# A nanobody against arsenate reductase

An aspartate on one helix of arsenate reductase from Gammaproteobacteria meets both charged and oily side chains of the starting nanobody. Nearby glutamates extend it into an acidic patch, bordered by leucines and a valine.

Target sequence: MSLVTLYHNPNCSKSRQTKALLEKKDVTFTTIEYLKTPLSAEEIMDLASLLGVNVRDMTRSGETAYKEQELAKAGNNQLANAIAVSPILLQRPIVVKGNNARICRPPEKVLELLD

Starting nanobody: QVQLVESGGALVQPGGSLRLSCAASGFTSSIIIMRWYRQAPGKEREWVAAINRNNGFPTYEDSVKGRFTISRDDARNTVYLQMNSLKPEDTAVYYCAAKVPDPVLGRTRLSLKSHWGQGTQVTVSS

This is the structural model for those sequences.
Amino acid sequence: MSLVTLYHNPNCSKSRQTKALLEKKDVTFTTIEYLKTPLSAEEIMDLASLLGVNVRDMTRSGETAYKEQELAKAGNNQLANAIAVSPILLQRPIVVKGNNARICRPPEKVLELLD
Amino acid sequence: QVQLVESGGALVQPGGSLRLSCAASGFTSSIIIMRWYRQAPGKEREWVAAINRNNGFPTYEDSVKGRFTISRDDARNTVYLQMNSLKPEDTAVYYCAAKVPDPVLGRTRLSLKSHWGQGTQVTVSS
């Protein structure tokens, strides 16, 4: 049985809805509130690889931290470091199961991992 | 448990090409991601390219995108880094890493442990 991990922001409706879907399906999962327990840059790069995206595709470009740090010009190494320092930059929610991950926007994308 | 052997590093002129290999052995079924890193003298190690074992999705550092290609041969448990249009700035020791679940930290969240090869030297010089 593969570990299921939810990277969660309780103030985000899509994150709450994704959590509710996991609970409705009676899935055993661990919740990480990434704003309180930030991911390291290495963990960010690992997550990007599991998601099958570049780090930019998991970065919230609308955040003040993005503009203030001029991240539009940043490469993947610099972006990963920026998310580690300013975890608000991380797109959410993210669910990981084994070797697979999804950005659950919309929340129903989590169901693709459960089958 | 997992052992990695890099090969293919050499001295090459600017504009040249090299193909690096990273052969994995041991408990290879646990490998989730294969990643190339490099470390130039006096600099921190930086990631260069990675490939997801599940879907084969490659990722690249911006400075190598379009010049380097990571690929895999699952039958041989080997990952390759094709390096074209080499520049003096690419001079470094190149390391292969296999990312596997951490048996302690991975029980509560995604936490991957790295197994490293010994490195292979790439030198780009006239």

All structures and binding effects described here come from computation, with nothing measured. Residues are numbered sequentially along each chain, without an antibody numbering scheme. Each candidate carries one mutation and is compared with the template, the best design up to that point.

## CDR3 along the helix and strands

What does tyrosine in place of the nanobody's Leu110 do? Predicted affinity is higher, and this candidate becomes the template. The leucine rests against the target's Leu47, Leu50 and Val96. Tyrosine keeps the last two and adds a hydrogen bond from its backbone to target Thr5, although nanobody Ile33 loses touch with Leu50. The larger ring may seat the loop better between helix and strand.

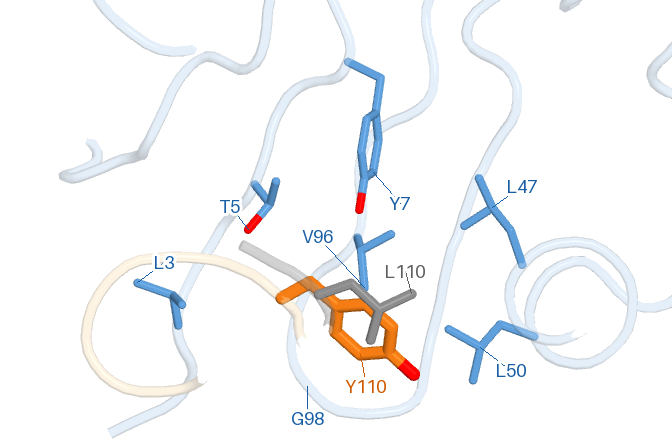
Tyrosine (orange) in place of Leu110 (gray), with target residues including Thr5, Leu47, Leu50 and Val96 in blue. In every panel, a dashed line is a polar contact in that particular model; a bond that most other predictions lack is treated as absent in the text.

How does lysine in place of Leu112 fare? Predicted affinity is far lower, so leucine stays. Leu112 lies against target Asp46, whereas lysine finds no steady partner despite the nearby acids. Nanobody Arg35 also loses its contacts with target Met45 and Ser49. A positive charge that pairs with nothing seems a poor exchange for a snug nonpolar fit.

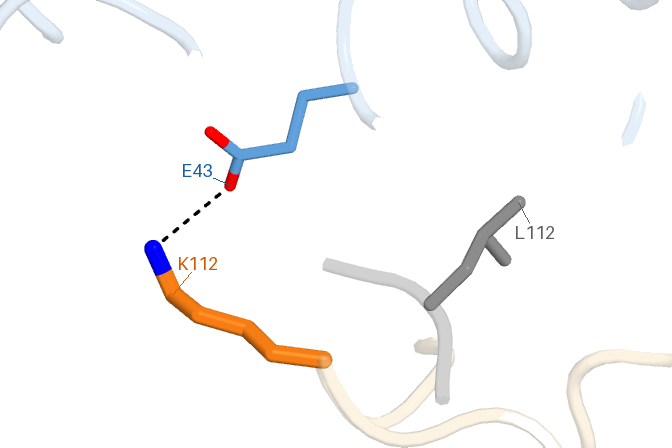
Lysine in place of Leu112 near target Glu43, with the old nanobody laid onto the new pose.

And arginine in place of Lys99? This candidate has higher predicted affinity and takes over as the template. Arginine preserves lysine's salt bridges to target Glu42 and Asp46 and also presses against Glu42, suggesting that its broad, flat charged group fits the acids better. Elsewhere, nanobody Asn55 and Asp62 gain hydrogen bonds to the target backbone at Ser49 and Gly75, respectively, while Arg35 lets go of target Met45 and Ser49.

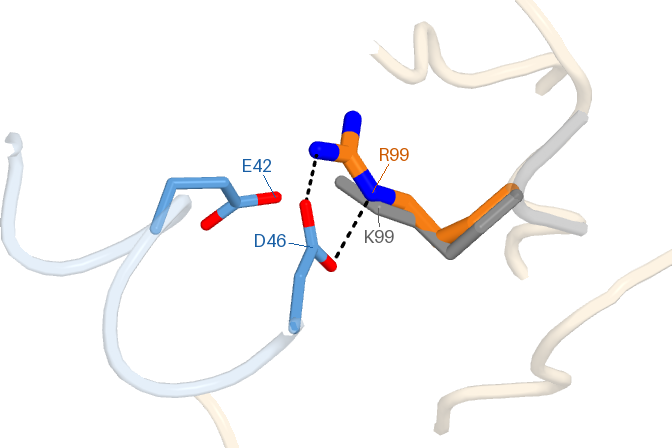
Arginine in place of Lys99, beside target Glu42 and Asp46.

What follows from alanine in place of Ser111? Predicted affinity is about the same, and the template stands. Neither side chain has a steady contact with the target, so the serine hydroxyl appears dispensable.

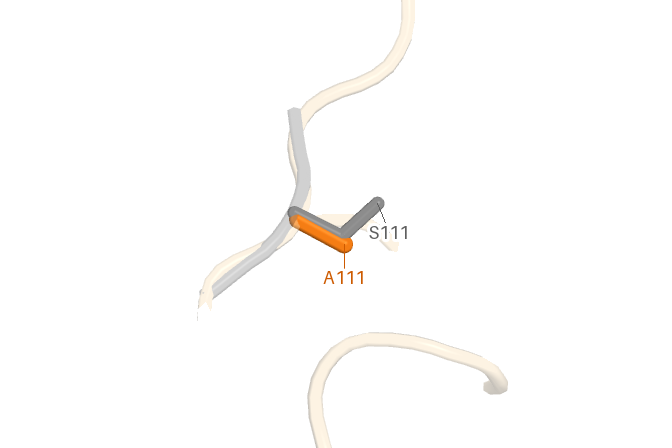
Alanine in place of Ser111, with no target residue close enough to draw.

## CDR2 at the end of the helix

What happens with tyrosine in place of Asn52? Predicted affinity hardly moves, so asparagine is retained. Asn52 touches target Ser49 and hydrogen-bonds to its backbone. Tyrosine leans on target Ser49 and Leu50 and bonds to the backbone of target Asn99 instead. Other contacts shift too: nanobody Glu61 gains hydrogen bonds to target Asn77, while nanobody Asn55 and Asp62 lose theirs. The gains and losses may cancel.

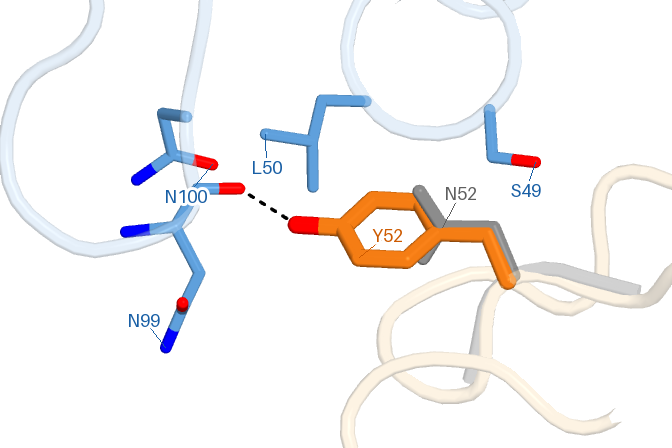
Tyrosine in place of Asn52, with target Ser49, Leu50, Asn99 and Asn100.

What about serine in place of Asn52? Again predicted affinity is level, and the template is unchanged. Serine reproduces asparagine's contacts with target Ser49, and nanobody Asn54 adds a hydrogen bond to the backbone of target Asn99. Position 52 seems to accept side chains of quite different sizes.

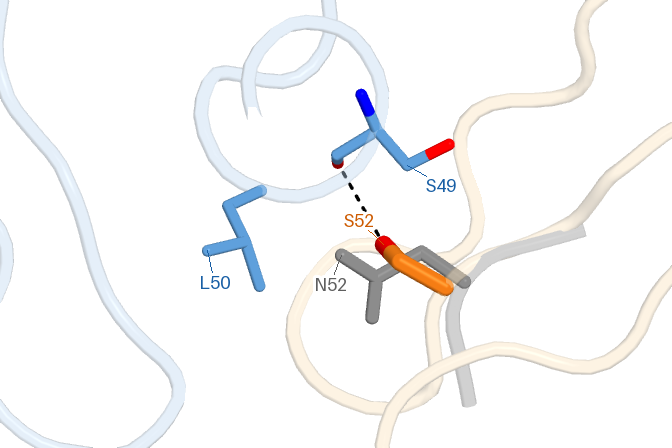
Serine in place of Asn52, beside target Ser49 and Leu50.

## The arginines of CDR3

How does histidine in place of Arg99 compare? It gives far lower predicted affinity and is set aside. Histidine only grazes target Glu42 and Asp46, where arginine forms salt bridges. Shorter and mostly uncharged at neutral pH, it probably lacks the reach and charge that both lysine and arginine supply.

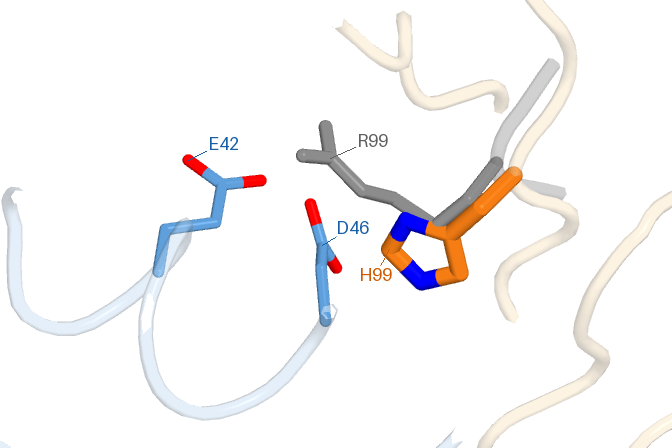
Histidine in place of Arg99, with target Glu42 and Asp46.

What is the effect of glutamine in place of Arg109? Predicted affinity is lower, and arginine remains. In this template, arginine lies across the target's Thr30 and Ile32, while glutamine retains only the latter. Nanobody Asn55 and Asp62 also lose their hydrogen bonds to the target backbone. Removing a positive charge near the acidic helix may contribute, although Arg109 forms no salt bridge in this particular model.

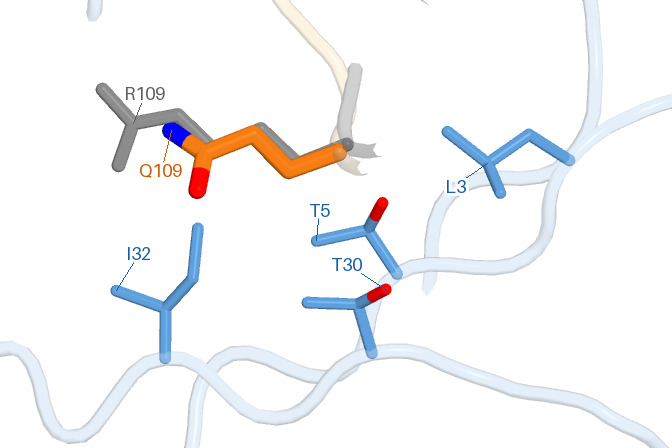
Glutamine in place of Arg109, with target Leu3, Thr5, Thr30 and Ile32.

## The flanks of the site

What comes of isoleucine in place of Pro58, in CDR2? Predicted affinity is higher, making this candidate the template. Neither residue holds a steady contact with the target, and nanobody Asp62 loses its hydrogen bond to target Gly75, so the contacts do not explain the gain. Replacing a rigid proline might let the neighboring backbone settle differently.

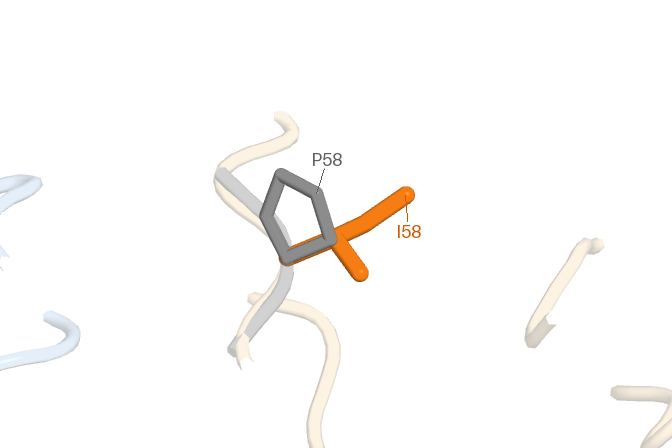
Isoleucine in place of Pro58, with no target residue near enough to show.

Where does asparagine in place of Arg109 rank? Its predicted affinity is lower, so the mutation is dropped. In the current template, arginine touches target Ile32 and forms a salt bridge with target Glu43. Asparagine meets the target's Thr5, Thr30 and Ile32 but loses that bridge. Together with the glutamine result, this suggests that a neutral amide cannot replace arginine's length and charge.

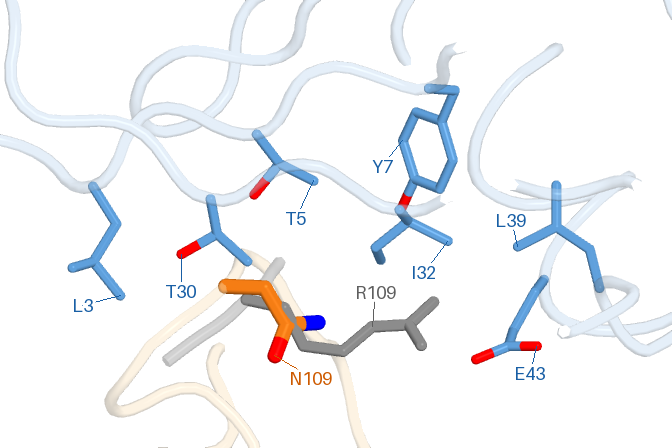
Asparagine in place of Arg109, with target residues including Thr5, Thr30, Ile32 and Glu43.

## CDR1 and CDR2 over the helix and adjoining loop

What does phenylalanine in place of Arg35 bring? Predicted affinity is essentially unchanged, and the template keeps arginine. The salt bridges to target Glu42 and Asp46 give way to a ring contact with target Met45. Nanobody Tyr37 loses its hydrogen bond to Glu42, while nanobody Asn52 gains one to target Ser49. Nonpolar contact may offset the lost charge, especially with Arg99 available to the same acids.

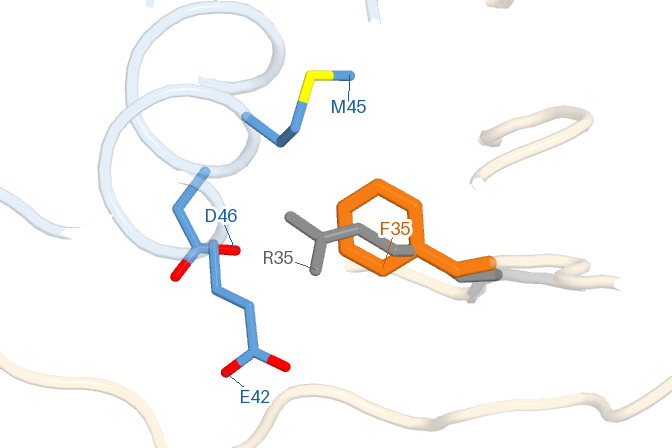
Phenylalanine in place of Arg35, with target Glu42, Met45 and Asp46.

How does the nanobody respond to isoleucine in place of Asn55? There is little change in predicted affinity, and the mutation is not kept. Asparagine's hydrogen bond to the backbone of target Ser49 disappears, and isoleucine merely brushes target Ser49, Leu50 and Gly52. Nanobody Tyr110 gains contact with target Asn99. The lost bond may be worth little, since water can take over such a role.

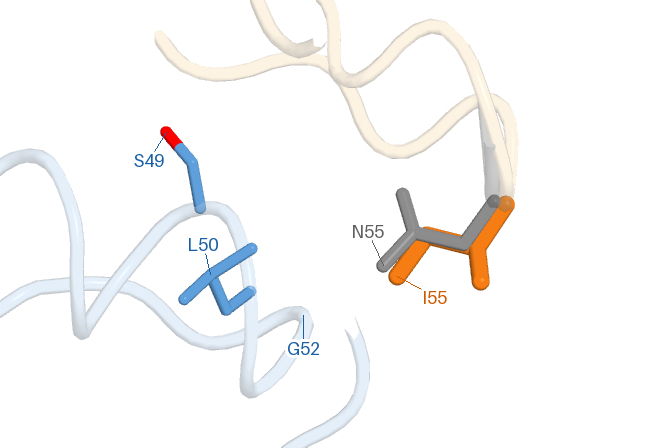
Isoleucine in place of Asn55, near target Ser49, Leu50 and Gly52.

What of glutamine in place of Ile33? Predicted affinity is far lower, leaving isoleucine in the template. Ile33 fits against target Asp46 and Ser49, whereas glutamine offers just a hydrogen bond to Ser49. Nanobody Asn52 also gains a bond to that serine, but the nanobody's Ile32 loses contact with target Asn99. Close nonpolar fit apparently matters more here than added hydrogen bonds.

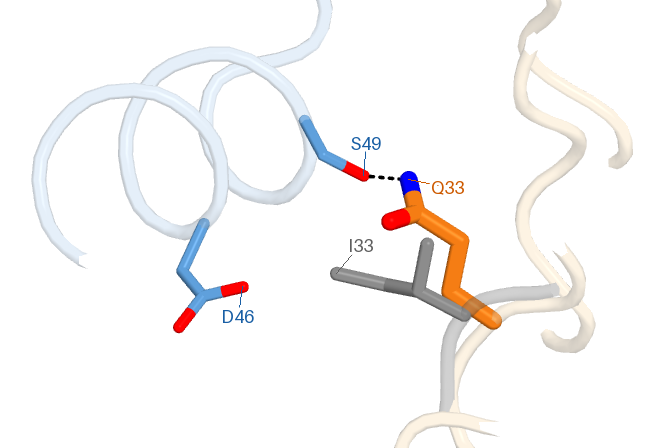
Glutamine in place of Ile33, beside target Asp46 and Ser49.

How does tyrosine in place of Phe57 perform? Predicted affinity stays about level, so phenylalanine remains. Both rings cover target Gly52 and Val53, and tyrosine adds a hydrogen bond to the backbone of target Asn54. That bond may only repay the cost of taking the hydroxyl out of water.

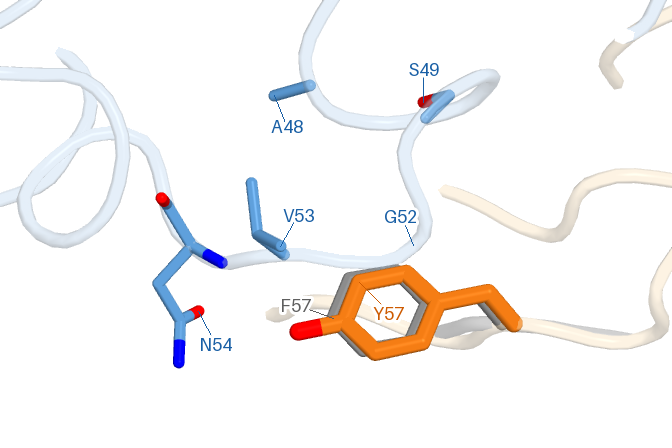
Tyrosine in place of Phe57, with target residues including Gly52, Val53 and Asn54.

## CDR3 at the nonpolar patch

What results from isoleucine in place of Tyr110? This candidate has far lower predicted affinity, and tyrosine stays. Tyrosine nestles against target Leu50 and Val96, hydrogen-bonds to target Asn99, and bonds through its backbone to target Thr5. Isoleucine only skims target Tyr7 and Leu50. Since leucine also makes firm contacts here, the problem may be shape: isoleucine branches right next to the backbone.

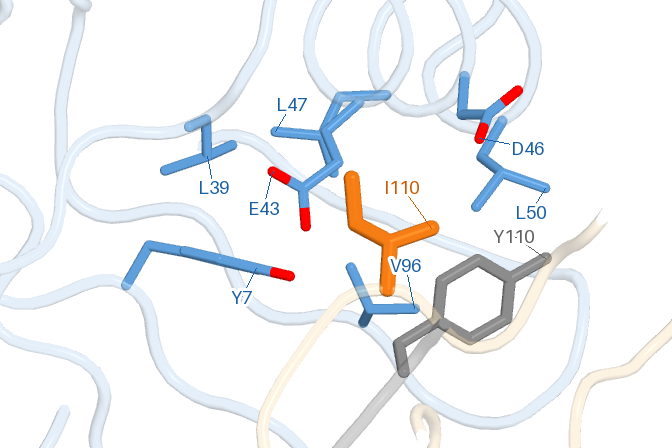
Isoleucine in place of Tyr110, with target residues including Tyr7, Leu50 and Val96.

## The whole interface

The best design combines Ile58, Arg99 and Tyr110, and its predicted affinity is far higher than that of the starting nanobody.

Final sequence: QVQLVESGGALVQPGGSLRLSCAASGFTSSIIIMRWYRQAPGKEREWVAAINRNNGFITYEDSVKGRFTISRDDARNTVYLQMNSLKPEDTAVYYCAARVPDPVLGRTRYSLKSHWGQGTQVTVSS

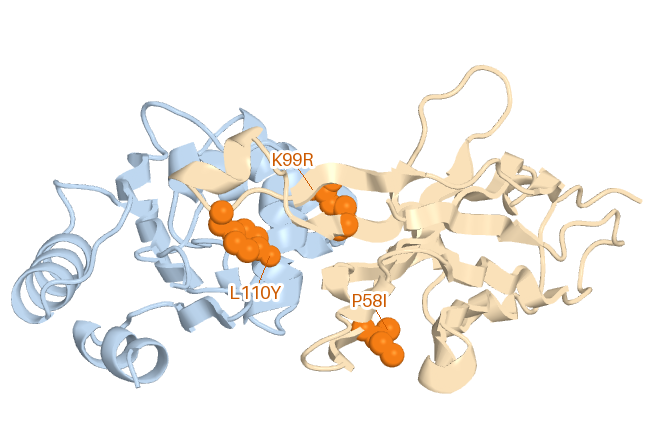
The final complex, with the target pale blue, the nanobody pale orange and side chains that differ from the start as orange spheres.

The predictions favor long, positive side chains facing the target's acids: arginine at nanobody position 99 for Asp46, and at 109 for Glu43 and the nearby strand. They also favor nonpolar Ile33 and Leu112 against the helix, tyrosine at 110 against target Leu50 and Val96, and, for unclear reasons, isoleucine over proline at 58. Nanobody positions 35, 52, 55, 57 and 111 tolerate the mutations tried, without gain.

The choices to avoid, by these predictions, are histidine at 99, neutral amides at 109, isoleucine at 110, glutamine at 33 and lysine at 112. Even this acidic surface appears to need close nonpolar fit alongside complementary charge.